# Shaping an antibody against an ArpU family regulator

One loop leucine stands out in this site on the ArpU family transcriptional regulator from Paenibacillus: it touches three hydrophobic side chains of the starting antibody Fv. Nearby helices offer more nonpolar surface, bordered by charged residues. All structures and outcomes here are computed predictions, and no binding was measured.

Target: MDAKEMKTAIEKVFKSYRFHSFLNRIDVAEIPEEARLCKAIDEVVSNLDPDEQLLIRERYMKRERITDTQVYSFAFEPSISAVTYMKIRSRAFEKLLYAFSNMGLLAGEGRA

Starting antibody: VH: EVTLKESGPALVKPTQTLTLTCTFSGIYAFFDLFQFGWIRQPPGKALEWLANIGYGDKKFYNPSLKNRLTISKDTSKNQVVLTMTNMDPVDTATYYCARVFGRAFGVWGQGTMVTVSS VL: DIQMTQSPSSLSASVGDRVTITCLASEDINKKLAWYQQKPGKAPKLLIYAASTLQSGVPSRFSGSGSGTDYTLTISSLQPEDFATYYCQQGYGSVWTFGGGTKVEIK

Numbering is sequential along each chain, with no antibody numbering scheme. The leucine is target L105, and its partners are heavy-chain F30, L33 and F34. Each mutant is built on the best design so far and compared with it.

## Aromatic side chains of the heavy-chain loops

Predicted binding after heavy-chain Y55E is far worse than that of the starting design. The tyrosine lies against target A9, K12 and L106 and hydrogen-bonds to the A9 backbone. The mutant cannot be placed reliably, but glutamate probably fails to replace the ring's packing, even with a lysine nearby.

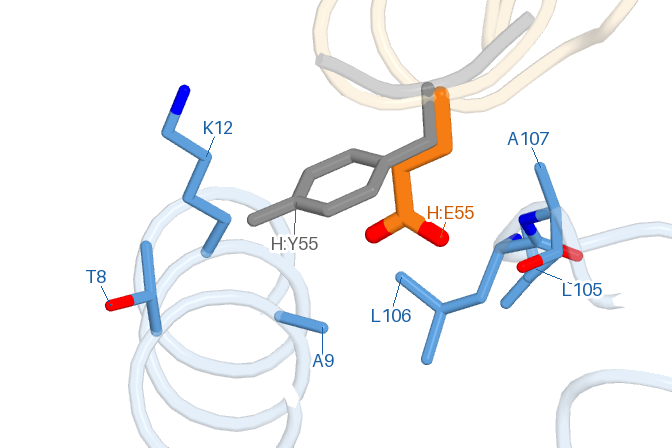
Heavy-chain Y55E, overlaid on the earlier pose near target A9, K12 and L106, with the old side chain gray, the new one orange and the target blue. Only one of the repeated predictions is pictured each time, with dashes for its possible hydrogen bonds; only those that persist from model to model count as bonds in the text.

Following heavy-chain F101M, the complex shows impaired binding in the prediction. The phenylalanine rests on target M103, while the methionine's position is uncertain. Both are hydrophobic, so the flat, rigid shape of a ring may matter here.

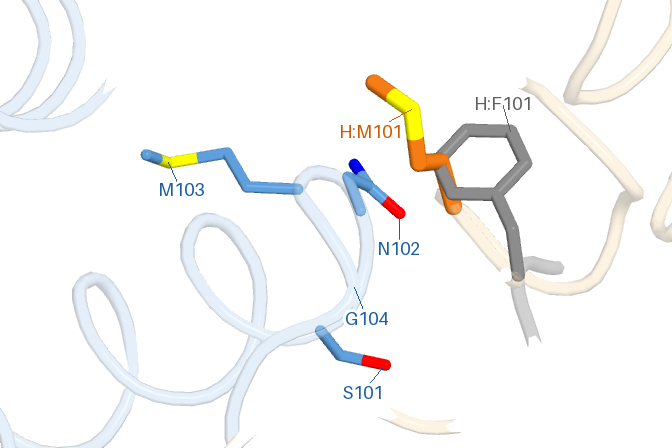
Heavy-chain F101M beside target N102, M103 and G104.

The heavy-chain F30V swap severely compromises predicted affinity. F30 sits in a pocket formed by target S16, E34, L37, C38, I41 and L105. No dependable pose emerges for the mutant, but the short, branched valine would presumably leave much of that space empty.

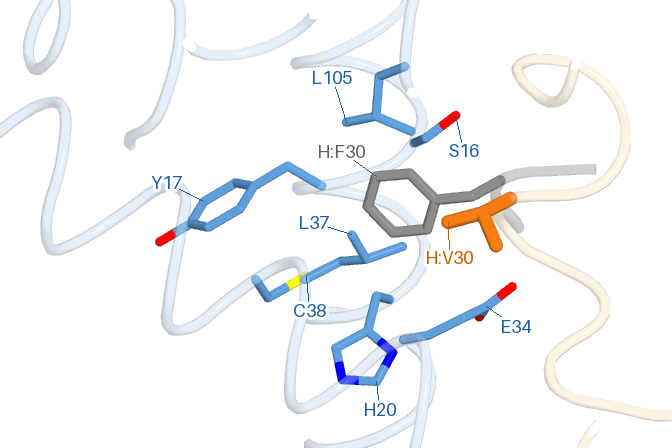
Heavy-chain F30V, overlaid on the earlier pose among target S16, L37, C38 and L105.

Taken together, heavy-chain Y28S/Y55F/R103K appear to disfavor modelled binding. Originally, Y28 contacts target I31 and E34, while Y55 and R103 hydrogen-bond to the backbones of target A9 and G108, respectively. The new contacts are unresolved, and no single swap can be blamed. The starting design remains the best so far.

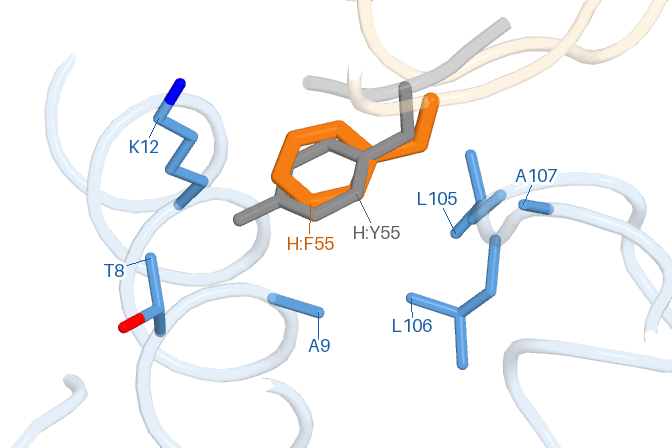
Heavy-chain Y55F near target A9, K12 and L106.

## The target's terminal loop and charged rim

For heavy-chain Q35E, the computed verdict is greatly improved binding. Glutamine only grazes target A107 and E109, whereas glutamate packs against A107 and forms a salt bridge with target R111. The two side chains are similar in size, so the charge is the likely cause. Heavy-chain F30 also gains contact with target Y17, although heavy-chain R103 loses its bond to target G108. Q35E is carried forward.

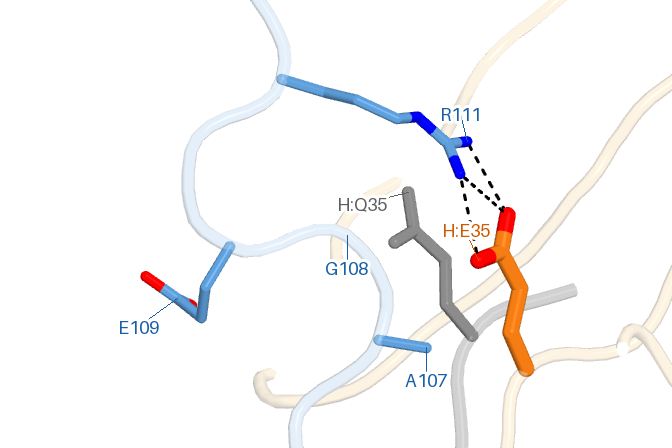
Heavy-chain Q35E with target A107, E109 and R111.

The modelled complex suggests that heavy-chain I27F/F34S with light-chain Q55E tightens binding. Light-chain position 55, previously without a steady partner, now makes a salt bridge with target R36. Heavy-chain position 27 trades packing on target L23 for glancing contact with I31 and E34, and S34 gives up the ring's packing on target L37 and L105. Heavy-chain E35 gains a backbone hydrogen bond with target G104. The salt bridge plausibly helps, but this mutant does not isolate it. All three swaps are kept.

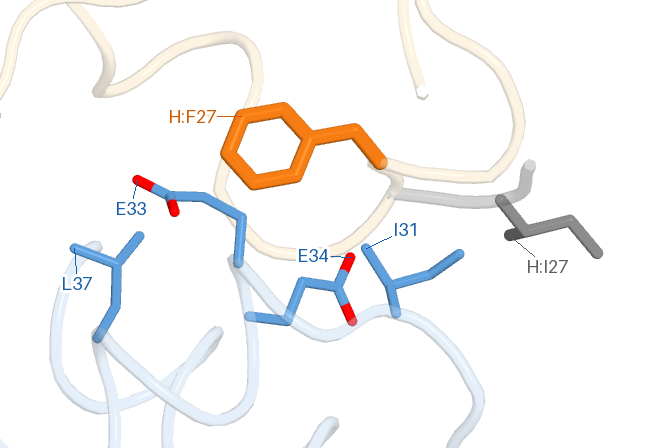
Heavy-chain I27F near target I31 and E34, with the old binder overlaid on the new pose.

Predicted binding after heavy-chain F30Y/R103H with light-chain S94Q is on par with that of the best design so far. Y30 keeps the same pocket neighbours, and H103 replaces packing on target R111 with a hydrogen bond to target N102. Light-chain position 94 only brushes R111 either way. None of these swaps is kept.

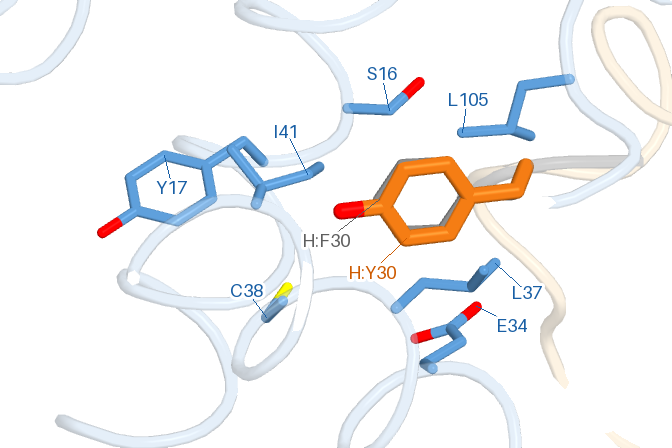
Heavy-chain F30Y among target S16, L37, I41 and L105.

Following heavy-chain G26F/N52W/R103K, the complex shows badly impaired computed binding. F26 adds packing on target I31, W52 skims target G108 and R111, and K103 hydrogen-bonds to target S101 where arginine lay against R111. These contacts do not explain so large a loss, and the set is dropped.

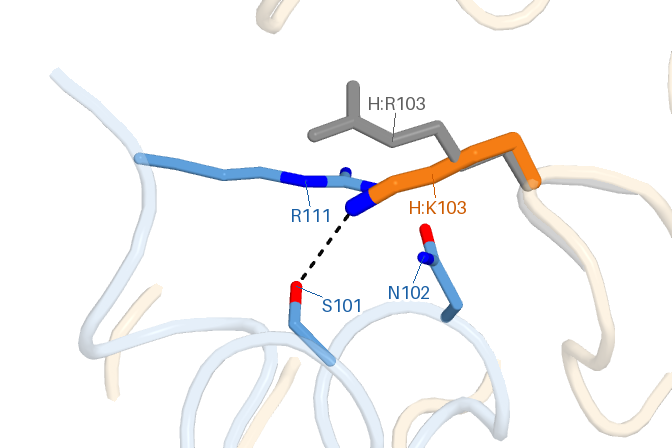
Heavy-chain R103K with target S101, N102 and R111.

## Around the third loops of both chains

The heavy-chain G102M swap boosts predicted affinity. Glycine offers only a backbone hydrogen bond to target N102. Methionine bonds to the backbone of target M103 instead and packs against that residue. The added nonpolar contact may outweigh losses at heavy-chain R99, including its salt bridge with target E33. G102M joins the best design so far.

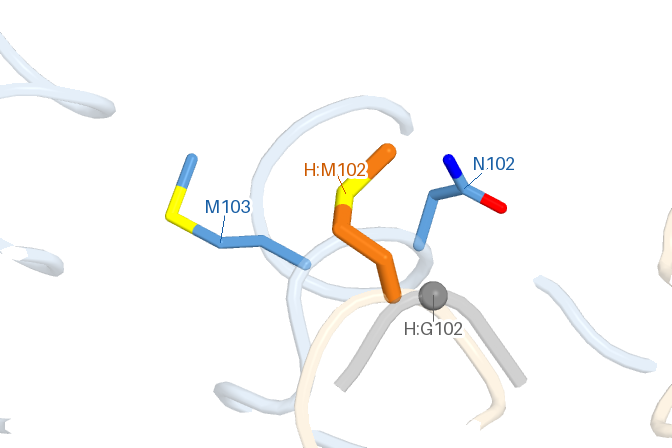
Heavy-chain G102M beside target N102 and M103.

On its own, light-chain G93S appears neutral for modelled binding. Glycine scarcely reaches target R111, and serine adds only a faint touch on target A112, probably too little to matter. Glycine stays.

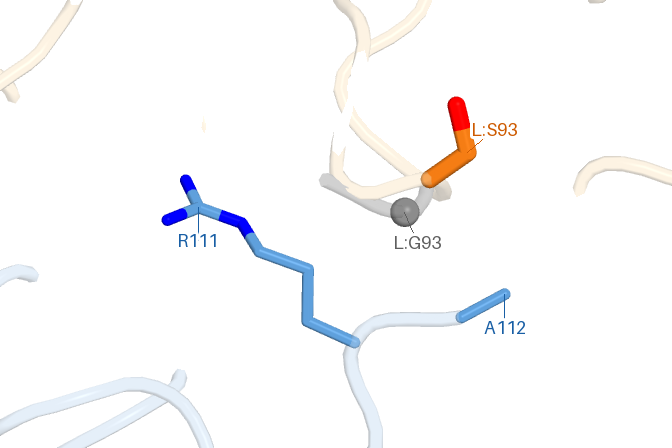
Light-chain G93S near target R111 and A112.

For heavy-chain Y28W/M102Y with light-chain G93E, the predicted verdict is much weaker binding. W28 keeps target I31 but exchanges E34 for E33 and L37. Y102 packs on target N102 and M103, with its backbone bond returning to N102, while E93 hardly engages target R111. Heavy-chain F30 and R99 both lose polar bonds to target E34, so the larger rings may disturb the fit, though the swaps cannot be separated. None is retained.

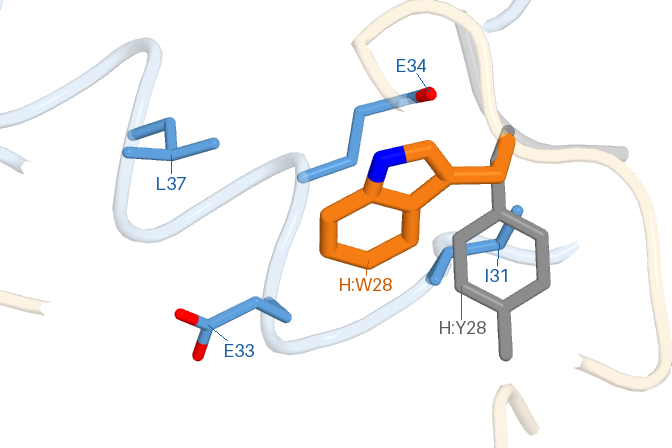
Heavy-chain Y28W with target I31, E33, E34 and L37.

## Facing the target's arginines

The modelled complex suggests that heavy-chain R103M loosens binding. The arginine hydrogen-bonds to target N102 but sits near the like charge of target R111. Methionine removes that repulsion and packs on R111, yet loses the hydrogen bond, and heavy-chain Y55 loses one to target K12. These polar contacts may be worth more than the relief, and R103 stays.

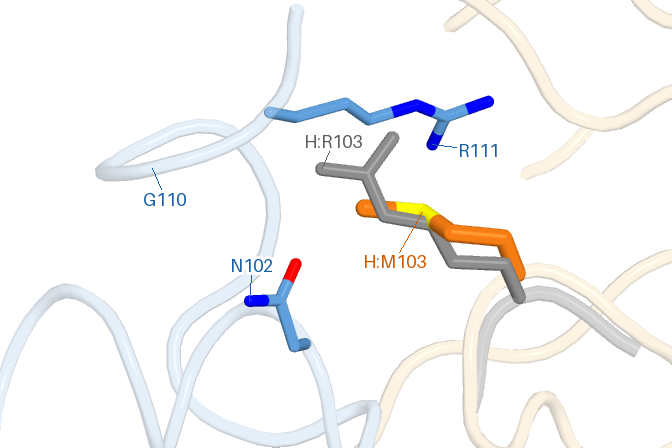
Heavy-chain R103M near target N102, G110 and R111.

Predicted binding after light-chain E55Y is far worse than that of the best design so far. Tyrosine still hydrogen-bonds to target R36 and lies against it, but cannot form glutamate's salt bridge. Since neutral glutamine had no steady contact here, the negative charge seems to be what counts. E55 is retained.

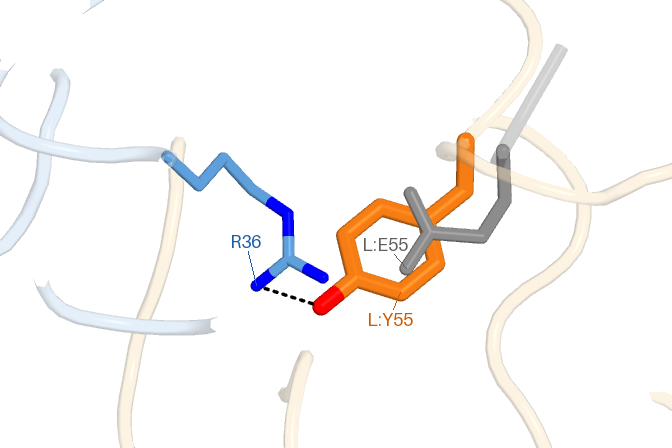
Light-chain E55Y beside target R36.

## The helical pocket and its edges

Following heavy-chain F30Y alone, the complex shows strongly impaired predicted binding. Tyrosine keeps most pocket contacts but loses target Y17 and the backbone hydrogen bond to target E34. Its hydroxyl may be hard to accommodate in a snug, largely nonpolar space. The earlier neutral mutant containing F30Y had companion swaps and a parent already lacking those two contacts, so the cost may depend on context. F30 stays.

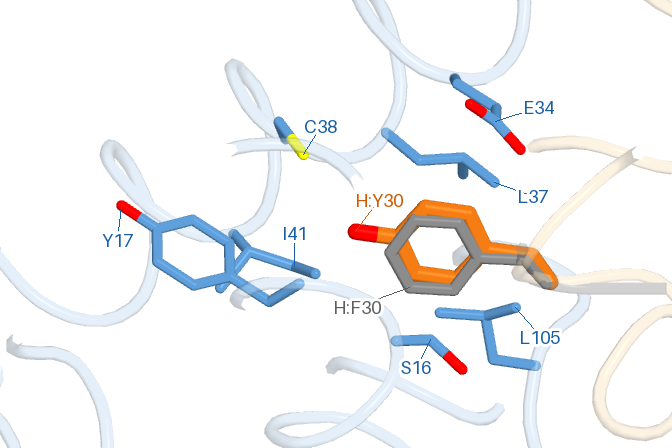
Heavy-chain F30Y among target Y17, E34, C38 and I41.

The heavy-chain Y28I swap leaves predicted affinity about unchanged. Isoleucine keeps the packing on target E34 and lets go of I31, which suggests that a ring is dispensable here. The swap is not adopted.

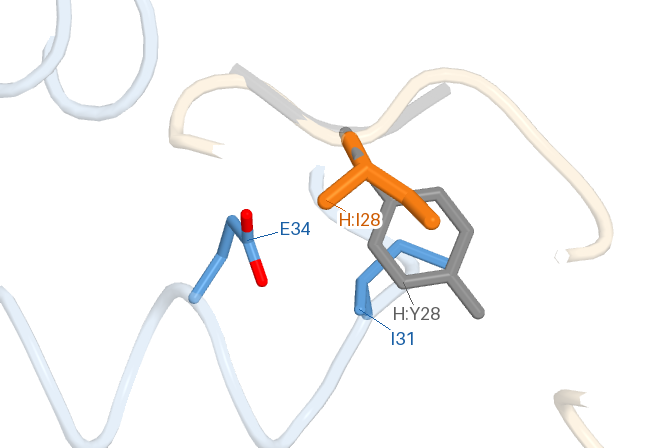
Heavy-chain Y28I with target I31 and E34.

In combination, heavy-chain Y28F/F30Y/R103H appear to disfavor computed binding strongly. F28 shifts from target I31 toward E33 and L37, and H103 preserves the bond to target N102. Y30 again loses target Y17 and the bond to E34, while heavy-chain M102 parts from target M103. F30Y alone is similarly costly, making it the likeliest cause. The set is discarded.

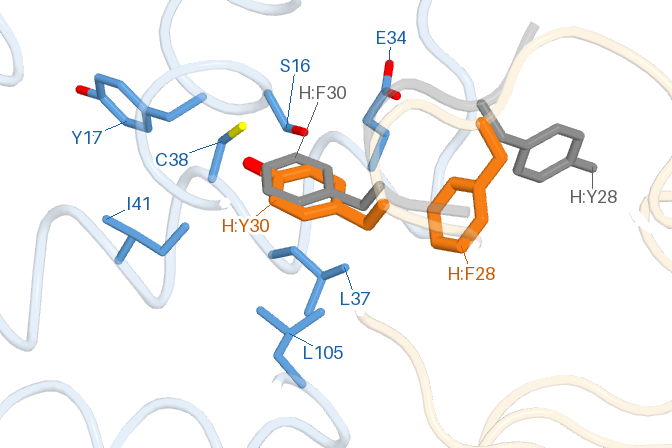
Heavy-chain Y28F/F30Y with target Y17, E34, L37 and L105.

For heavy-chain F101Y, the modelled verdict is steady binding. Both rings rest on target R36 and L37, though tyrosine loses target M103. Together with the poorer methionine mutant, this suggests a preference for an aromatic side chain. Phenylalanine stays.

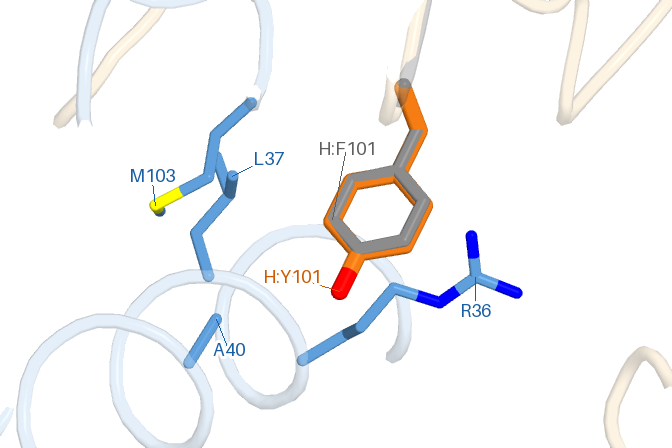
Heavy-chain F101Y near target R36, L37 and M103.

## The whole interface

The best design overall carries heavy-chain I27F/F34S/Q35E/G102M and light-chain Q55E. It is predicted to bind far better than the start, with a confidently modelled interface.

Final antibody: VH: EVTLKESGPALVKPTQTLTLTCTFSGFYAFFDLSEFGWIRQPPGKALEWLANIGYGDKKFYNPSLKNRLTISKDTSKNQVVLTMTNMDPVDTATYYCARVFMRAFGVWGQGTMVTVSS VL: DIQMTQSPSSLSASVGDRVTITCLASEDINKKLAWYQQKPGKAPKLLIYAASTLESGVPSRFSGSGSGTDYTLTISSLQPEDFATYYCQQGYGSVWTFGGGTKVEIK

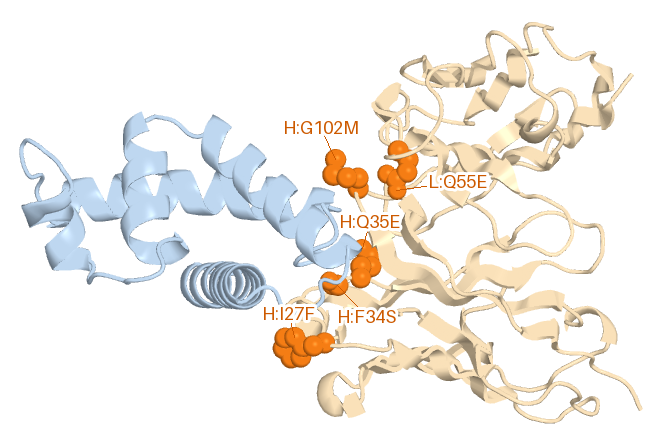
The final complex, with the target pale blue, the binder pale orange and side chains that differ from the start as orange spheres.

The predictions favor a hydrophobic centre flanked by matched charges. At the centre, heavy-chain position 30 prefers phenylalanine in the pocket around target L37, I41 and L105. Supporting it on the heavy chain are tyrosine at 55 against target A9, K12 and L106, an aromatic ring at 101, and methionine at 102 against target M103. At the rim, glutamates at heavy-chain 35 and light-chain 55 pair with target R111 and R36, respectively, and heavy-chain 103 does better with hydrogen-bonding arginine than with methionine.

Heavy-chain 28 tolerates isoleucine, and light-chain 93 tolerates serine. The predictions argue against shrinking heavy-chain F30 or adding a hydroxyl to it, removing the rings at heavy-chain 55 and 101, and giving up either rim salt bridge for a neutral contact.